A Nanobody Against a DUF4911 Domain: Replacements at the Interface

The target is a DUF4911 domain-containing protein from Thermodesulfobacteriota; the binder is a nanobody of 125 residues. Every structure and every verdict below is computed, not measured: each statement about binding is a prediction that rests on how a modelled interface scores. Whether any of these designs really binds is unknown. Both chains are numbered sequentially from the first residue shown.

Target sequence: MTNLPSDQNRCCRALYLRIAPARIGLLKFLLEGYDNLAVLSTDEARSGCVRLLVPRSRYQELMRFLTAIAGKLHA

Starting nanobody: QVQLQESGGGLVQAGGSLRLSCAASGGTSSIDAMGWFRQAPGKEREFVAASDWNDGSTYYADSVRGRFTISRDNAKNTVYLEMNSLKPEDTAVYYCAAQNIWVSDYYNPAIYAFWGQGTQVTVSS

The site on the target joins a strand, R13 to R18, to helical residues between Y59 and L73, with I19 and H74 in nearby loops. It mixes greasy side chains (L15, L17, L66, A70) with basic ones (R13, R18). In the starting model the binder's CDR3 does most of the work. N100 bonds to the backbone of target T67, I101 and V103 cover aliphatic residues, S104 pairs with Y16 backbone to backbone, and D105 forms a salt bridge with R13. N108 bonds to Y59, while A110 and I111 rest against M63. From CDR2, D52 forms a salt bridge with R18. Each variant below is compared with the incumbent, the best design so far.

1. Variant V103T + D105P. Predicted effect: strongly unfavorable for binding, so the starting design remains the incumbent. In CDR3, V103 lies against target L15, and D105 pairs with R13 and bonds to Y59. The variant yields no reliable model of either new side chain. Threonine is more polar than valine and proline carries no charge, so both replacements plausibly cost something, but the pair cannot be separated here.

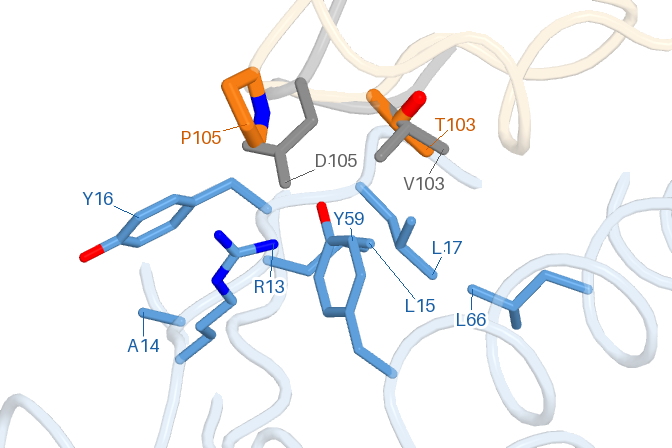
V103T and D105P in orange over the old side chains in gray, with target residues including R13, L15 and Y59 in blue. These views use one predicted model apiece and draw its polar contacts as dashes; the description keeps to bonds found in a majority of the models.

2. Variant D52F is likely, by prediction, to bind the target about as well as the incumbent, which stays in place. D52, in CDR2, holds a salt bridge with target R18; F52 makes no lasting contact. Elsewhere V103 gains L17, while N100 loses its bond to the T67 backbone and I101 loses L66. The salt bridge probably adds little to the overall prediction.

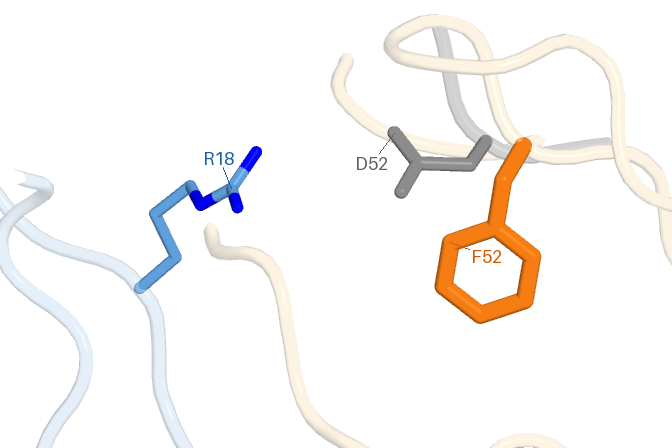
D52F in CDR2, shown beside target R18.

3. The predicted effect of N108E on binding is favorable, and this variant becomes the incumbent. N108 in CDR3 has a hydrogen bond to target Y59. E108 instead lies against Y59 and M63 and bonds to Q60, while I111 also gains L66. A likely reason is reach: glutamate is longer than asparagine yet still polar, which suits a patch containing Y59 and Q60.

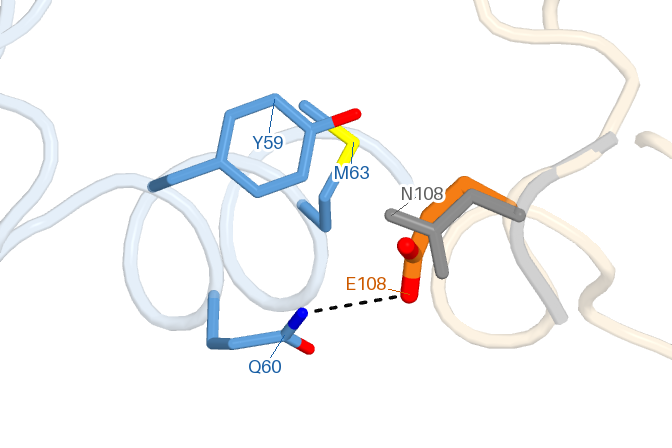
N108E in CDR3, with target Y59, Q60 and M63.

4. Variant N100Y + D105S. Predicted effect: strongly unfavorable for binding; the incumbent stays. N100 bonds to the T67 backbone, touches A70 and shares a backbone hydrogen bond with H74, while D105 pairs with R13. Neither new residue is placed with confidence, so the contacts offer no explanation, and the fault cannot be assigned to one replacement.

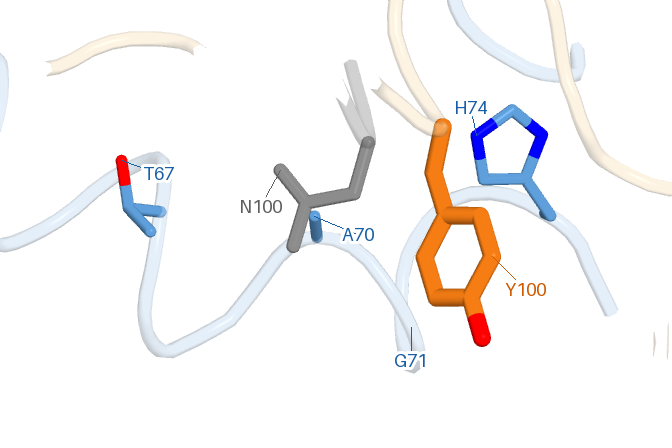
N100Y, the first of the two replacements, near target T67, A70, G71 and H74.

5. Variant D105S, on its own, is likely to bind the target less avidly than the incumbent, according to the prediction, and is not carried forward. S105 keeps the hydrogen bond to target Y59 but loses the salt bridge with R13. E108 picks up a salt bridge with R13, which does not restore the ranking. The simplest inference is that, in this background, a neutral serine gives up a useful charge opposite arginine.

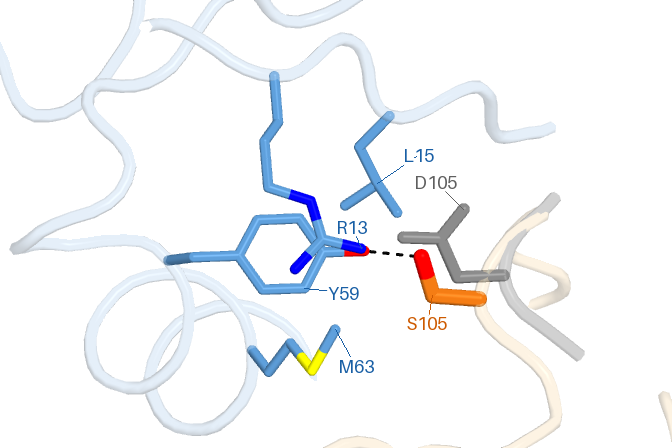
D105S in CDR3, with target R13, L15, Y59 and M63.

6. The predicted effect of N100Y + V103I on binding is strongly favorable, and the variant becomes the incumbent. Y100 gives up the hydrogen bonds of N100 but covers target A70, G71 and H74; I103 touches L17 as well as L15. I101 gains L73 and D105 gains L15, against the loss of W102 on L17, E108 bonding to Q60 and I111 on L66. Larger side chains probably cover more of this greasy surface, though the two replacements share the credit.

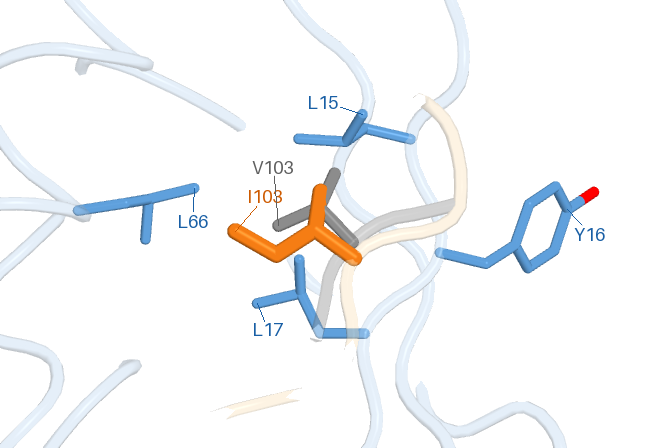
V103I, one of the two replacements, with target L15, Y16, L17 and L66.

7. Variant A110I + I111P. Predicted effect: strongly unfavorable for binding; the incumbent stays. Both positions sit late in CDR3, against target M63. The model gives no trustworthy placement for either new residue. Proline restricts the backbone and is smaller than isoleucine, which may hurt here, but the added bulk at 110 could equally be responsible.

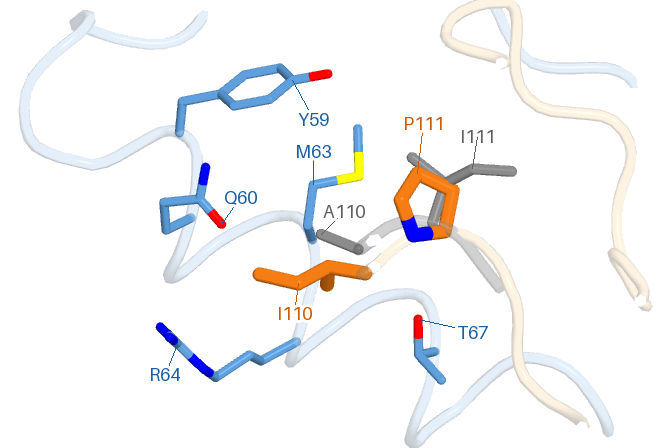
A110I and I111P, with target residues including M63, R64 and T67.

8. Variant I103L + S104F is likely to bind the target far less avidly than the incumbent, as predicted, and is set aside. L103 keeps L17 but loses L15. F104 retains the backbone pairing with target Y16 and spreads over Y16, L17, R18 and C49, but the serine side chain's bond to the Y16 backbone is gone. D105 also loses L15 and its bond to Y59, and I111 loses M63. Phenylalanine cannot replace serine's hydrogen bond, a possible part of the cost.

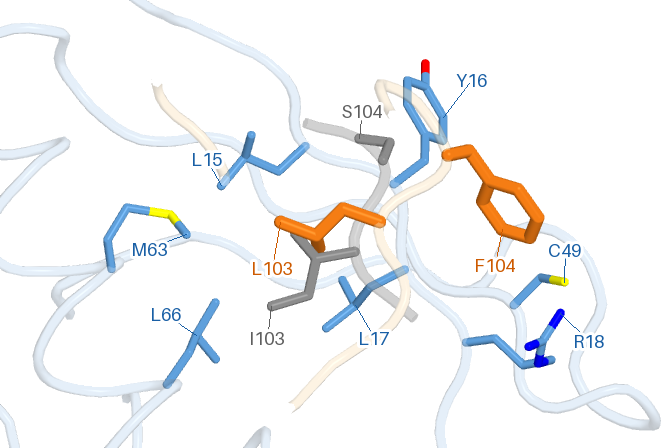
I103L and S104F, with target residues including L15, Y16, L17 and C49.

9. The predicted effect of A113K on binding is strongly detrimental, and the incumbent is unchanged. A113, near the end of CDR3, only grazes target T67, whereas K113 bonds to the T67 backbone. W102 gains Y16 and L17, and Y100 gains a backbone bond to H74. Against this, D52 and N54 lose R18, and I101 loses I19. These mixed changes do not clearly explain so large a drop.

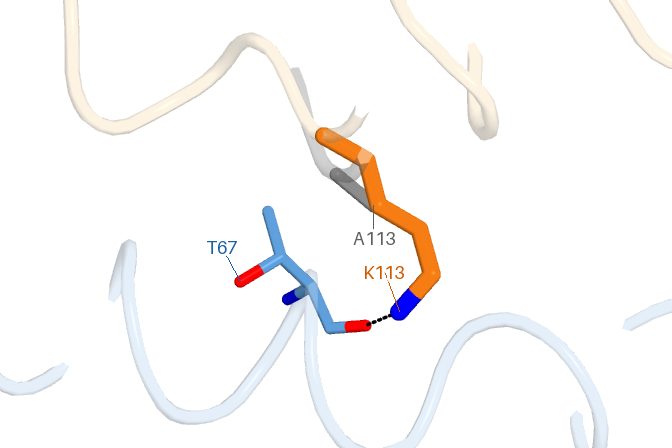
A113K at the end of CDR3, beside target T67.

10. Variant Q99S + S104L. Predicted effect: strongly unfavorable for binding; the incumbent stays. Q99 makes only slight contact with target T67 and A70, while S104 bonds to Y16 through both backbone and side chain. No dependable pose emerges for the replacements. Leucine has no polar group to replace serine's side-chain bond, which may matter, but Q99S remains a possible contributor.

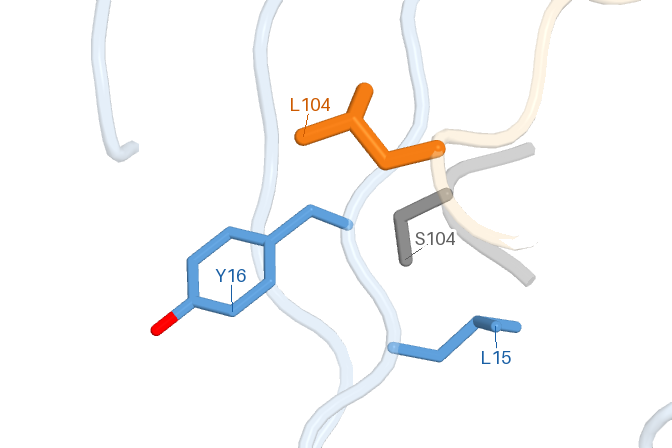
S104L, one of the two replacements, with target L15 and Y16.

11. Variant E108F is likely, by prediction, to bind the target far less avidly than the incumbent, and goes no further. In the incumbent, E108 now has only light contact with target R13 and Y59. F108 has no confident placement, so there are no new contacts to compare. A nonpolar ring may simply be a poor match for the polar groups at this edge of the site.

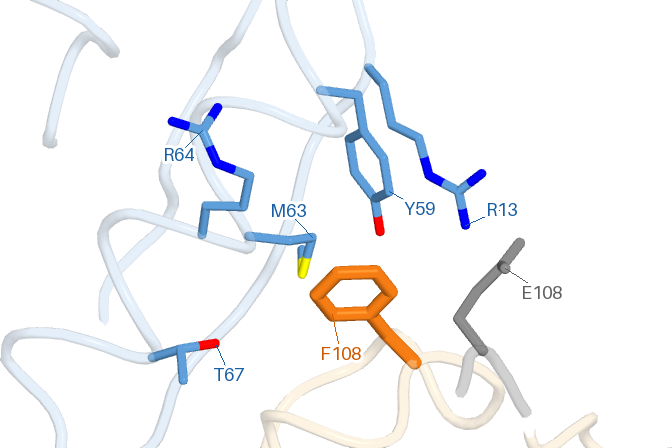
E108F, with target residues including R13, Y59 and M63.

12. The predicted effect of D52N on binding is neutral, and the incumbent stays. N52 is close to aspartate in size but uncharged, and the salt bridge with target R18 disappears. I103 gains L66. As with D52F, losing the charge at this CDR2 position leaves the ranking about level, so the salt bridge again looks dispensable.

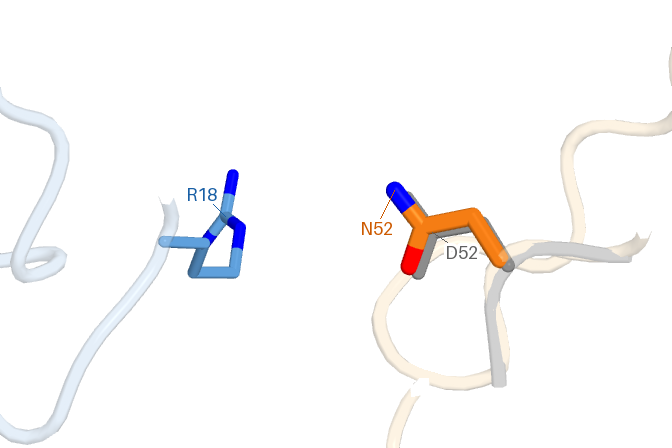
D52N in CDR2, beside target R18.

13. Variant Y100R + I103V. Predicted effect: unfavorable for binding; the incumbent stays. R100 keeps target A70 and adds a backbone bond to H74, but loses the packing on G71 and H74. V103 keeps L15 and loses L17. I101 exchanges I19 for L66, W102 gains L17, and E108 bonds to Q60. Arginine's charge and valine's smaller size both suit a greasy surface less well, a plausible but unseparated cause.

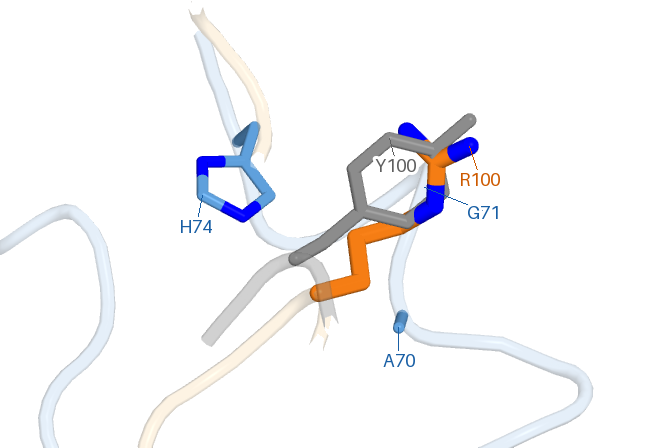
Y100R, one of the two replacements, with target A70, G71 and H74.

14. Variant I103F + A113Y is likely to bind the target about as well as the incumbent, the prediction suggests, so the incumbent is kept. F103 holds L15 and L17 and adds L66, and Y113 settles on T67. More contact brings no clear gain. The model does not show why, and two opposing effects could be hidden in the pair.

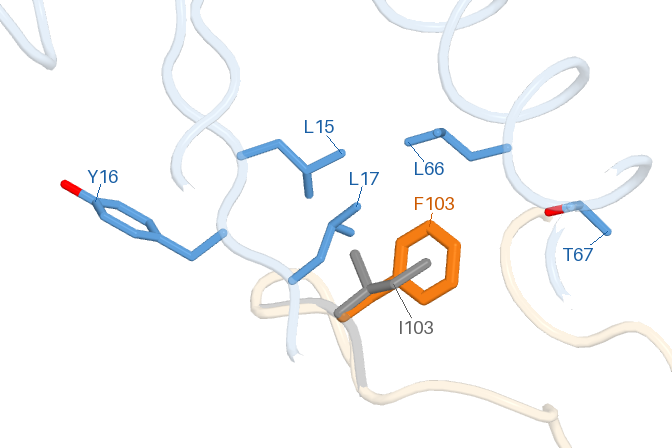
I103F, one of the two replacements, with target residues including L15, L17 and L66.

15. The predicted effect of E108H + A110T on binding is favorable, and this variant becomes the incumbent. H108 rests on target M63. T110 keeps M63, adds R64 and makes a backbone hydrogen bond to T67; I111 makes one there too. I103 exchanges L17 for L66. The added contacts around T67 may account for the gain, but neither replacement is tested alone.

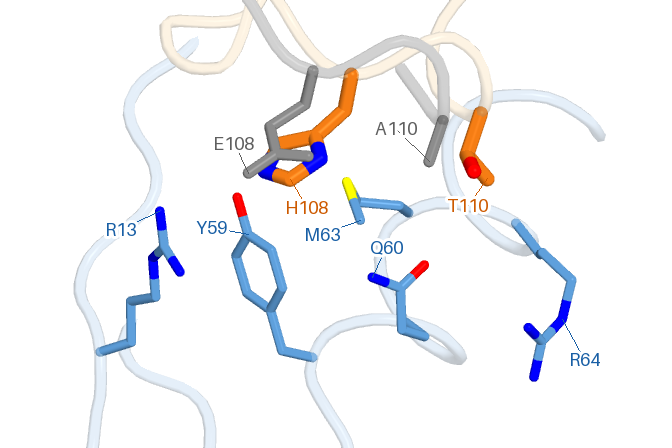
E108H and A110T, with target residues including Y59, M63 and R64.

16. Variant S104N + A113T. Predicted effect: strongly unfavorable for binding; the incumbent stays. S104 again bonds to target Y16 through backbone and side chain, and A113 lies lightly by T67. Neither replacement receives a confident pose. Asparagine is polar but larger than serine, so size may be the difficulty at 104, although A113T could also contribute.

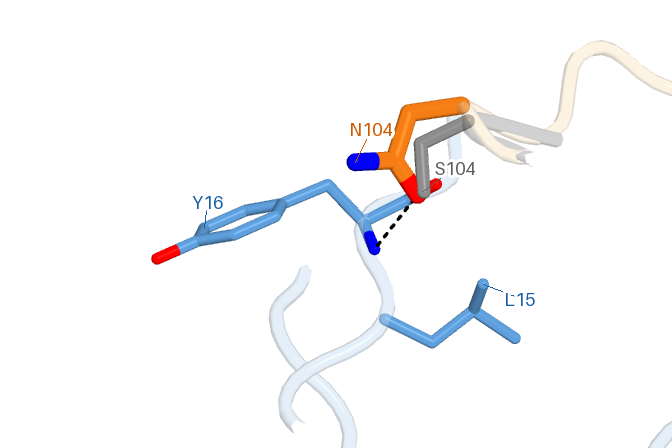
S104N, one of the two replacements, with target L15 and Y16.

17. Variant D105S + A113K is likely to bind the target more avidly than the incumbent, by prediction, and takes its place. S105 loses the salt bridge with R13 and the bond to Y59, keeping only faint contact. K113 bonds to the T67 backbone and lies against T67. I103 regains L17, while S30 loses its bond to H74. Each replacement ranks poorly alone in an earlier background; the contacts do not settle why the pair succeeds in this one.

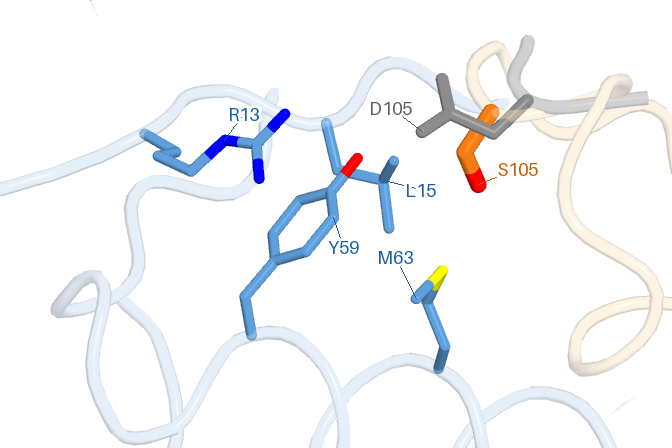
D105S, one of the two replacements, with target R13, L15, Y59 and M63.

18. The predicted effect of Y100F + Y112F on binding is strongly detrimental, and the incumbent stays. Y100 covers target A70, G71 and H74, and Y112 only brushes T67. The new side chains have no confident pose. Both replacements remove a hydroxyl while keeping the ring, so a lost polar interaction is possible, but the model shows none to point to.

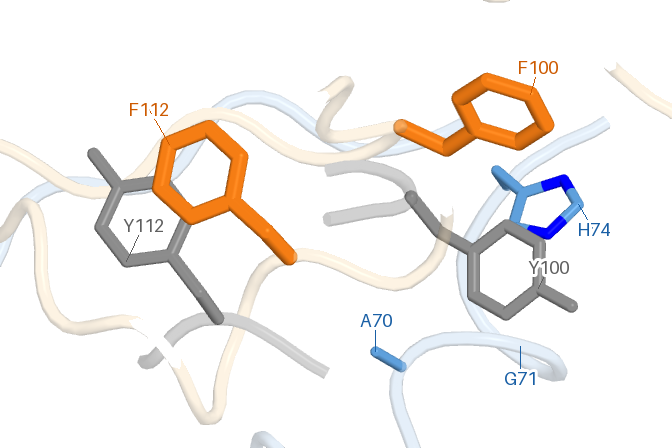
Y100F and Y112F, with target A70, G71 and H74.

The best design overall is the D105S + A113K variant, which is predicted to bind far better than the start. It carries N100Y, V103I, D105S, N108H, A110T and A113K.

Final nanobody: QVQLQESGGGLVQAGGSLRLSCAASGGTSSIDAMGWFRQAPGKEREFVAASDWNDGSTYYADSVRGRFTISRDNAKNTVYLEMNSLKPEDTAVYYCAAQYIWISSYYHPTIYKFWGQGTQVTVSS

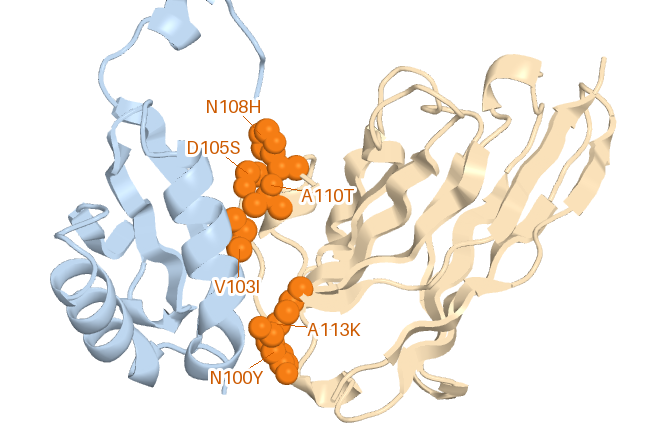
The whole final complex, target in pale blue and binder in pale orange, with side chains that differ from the start as orange spheres.

What this target wants, as far as the predictions show, is a CDR3 that lays greasy side chains along the L15 to L17 strand and the A70 end of the helix, with polar groups at the edges. At 100 they favor tyrosine, against A70, G71 and H74; arginine and phenylalanine rank lower, though each was tried with a partner. At 103 they favor isoleucine, and phenylalanine is tolerated; threonine, leucine and valine all appear in weaker pairs. I101 contributes further aliphatic contact.

S104 is best left alone: phenylalanine, leucine and asparagine all accompany large predicted losses, though never in isolation. At 108 a polar side chain, glutamate or histidine, is favored over phenylalanine. Threonine at 110 comes with a gain shared with histidine at 108, and I111 is best not exchanged for proline alongside a bulkier residue at 110.

Two positions depend on their surroundings. Serine at 105 and lysine at 113 are unfavorable alone in earlier backgrounds but favorable together in the last improved one, so neither should be judged apart from its neighbors. D52 still pairs with R18 in the final model, but the predictions treat that salt bridge as optional. The broader caution is that extra contacts alone do not ensure a better prediction.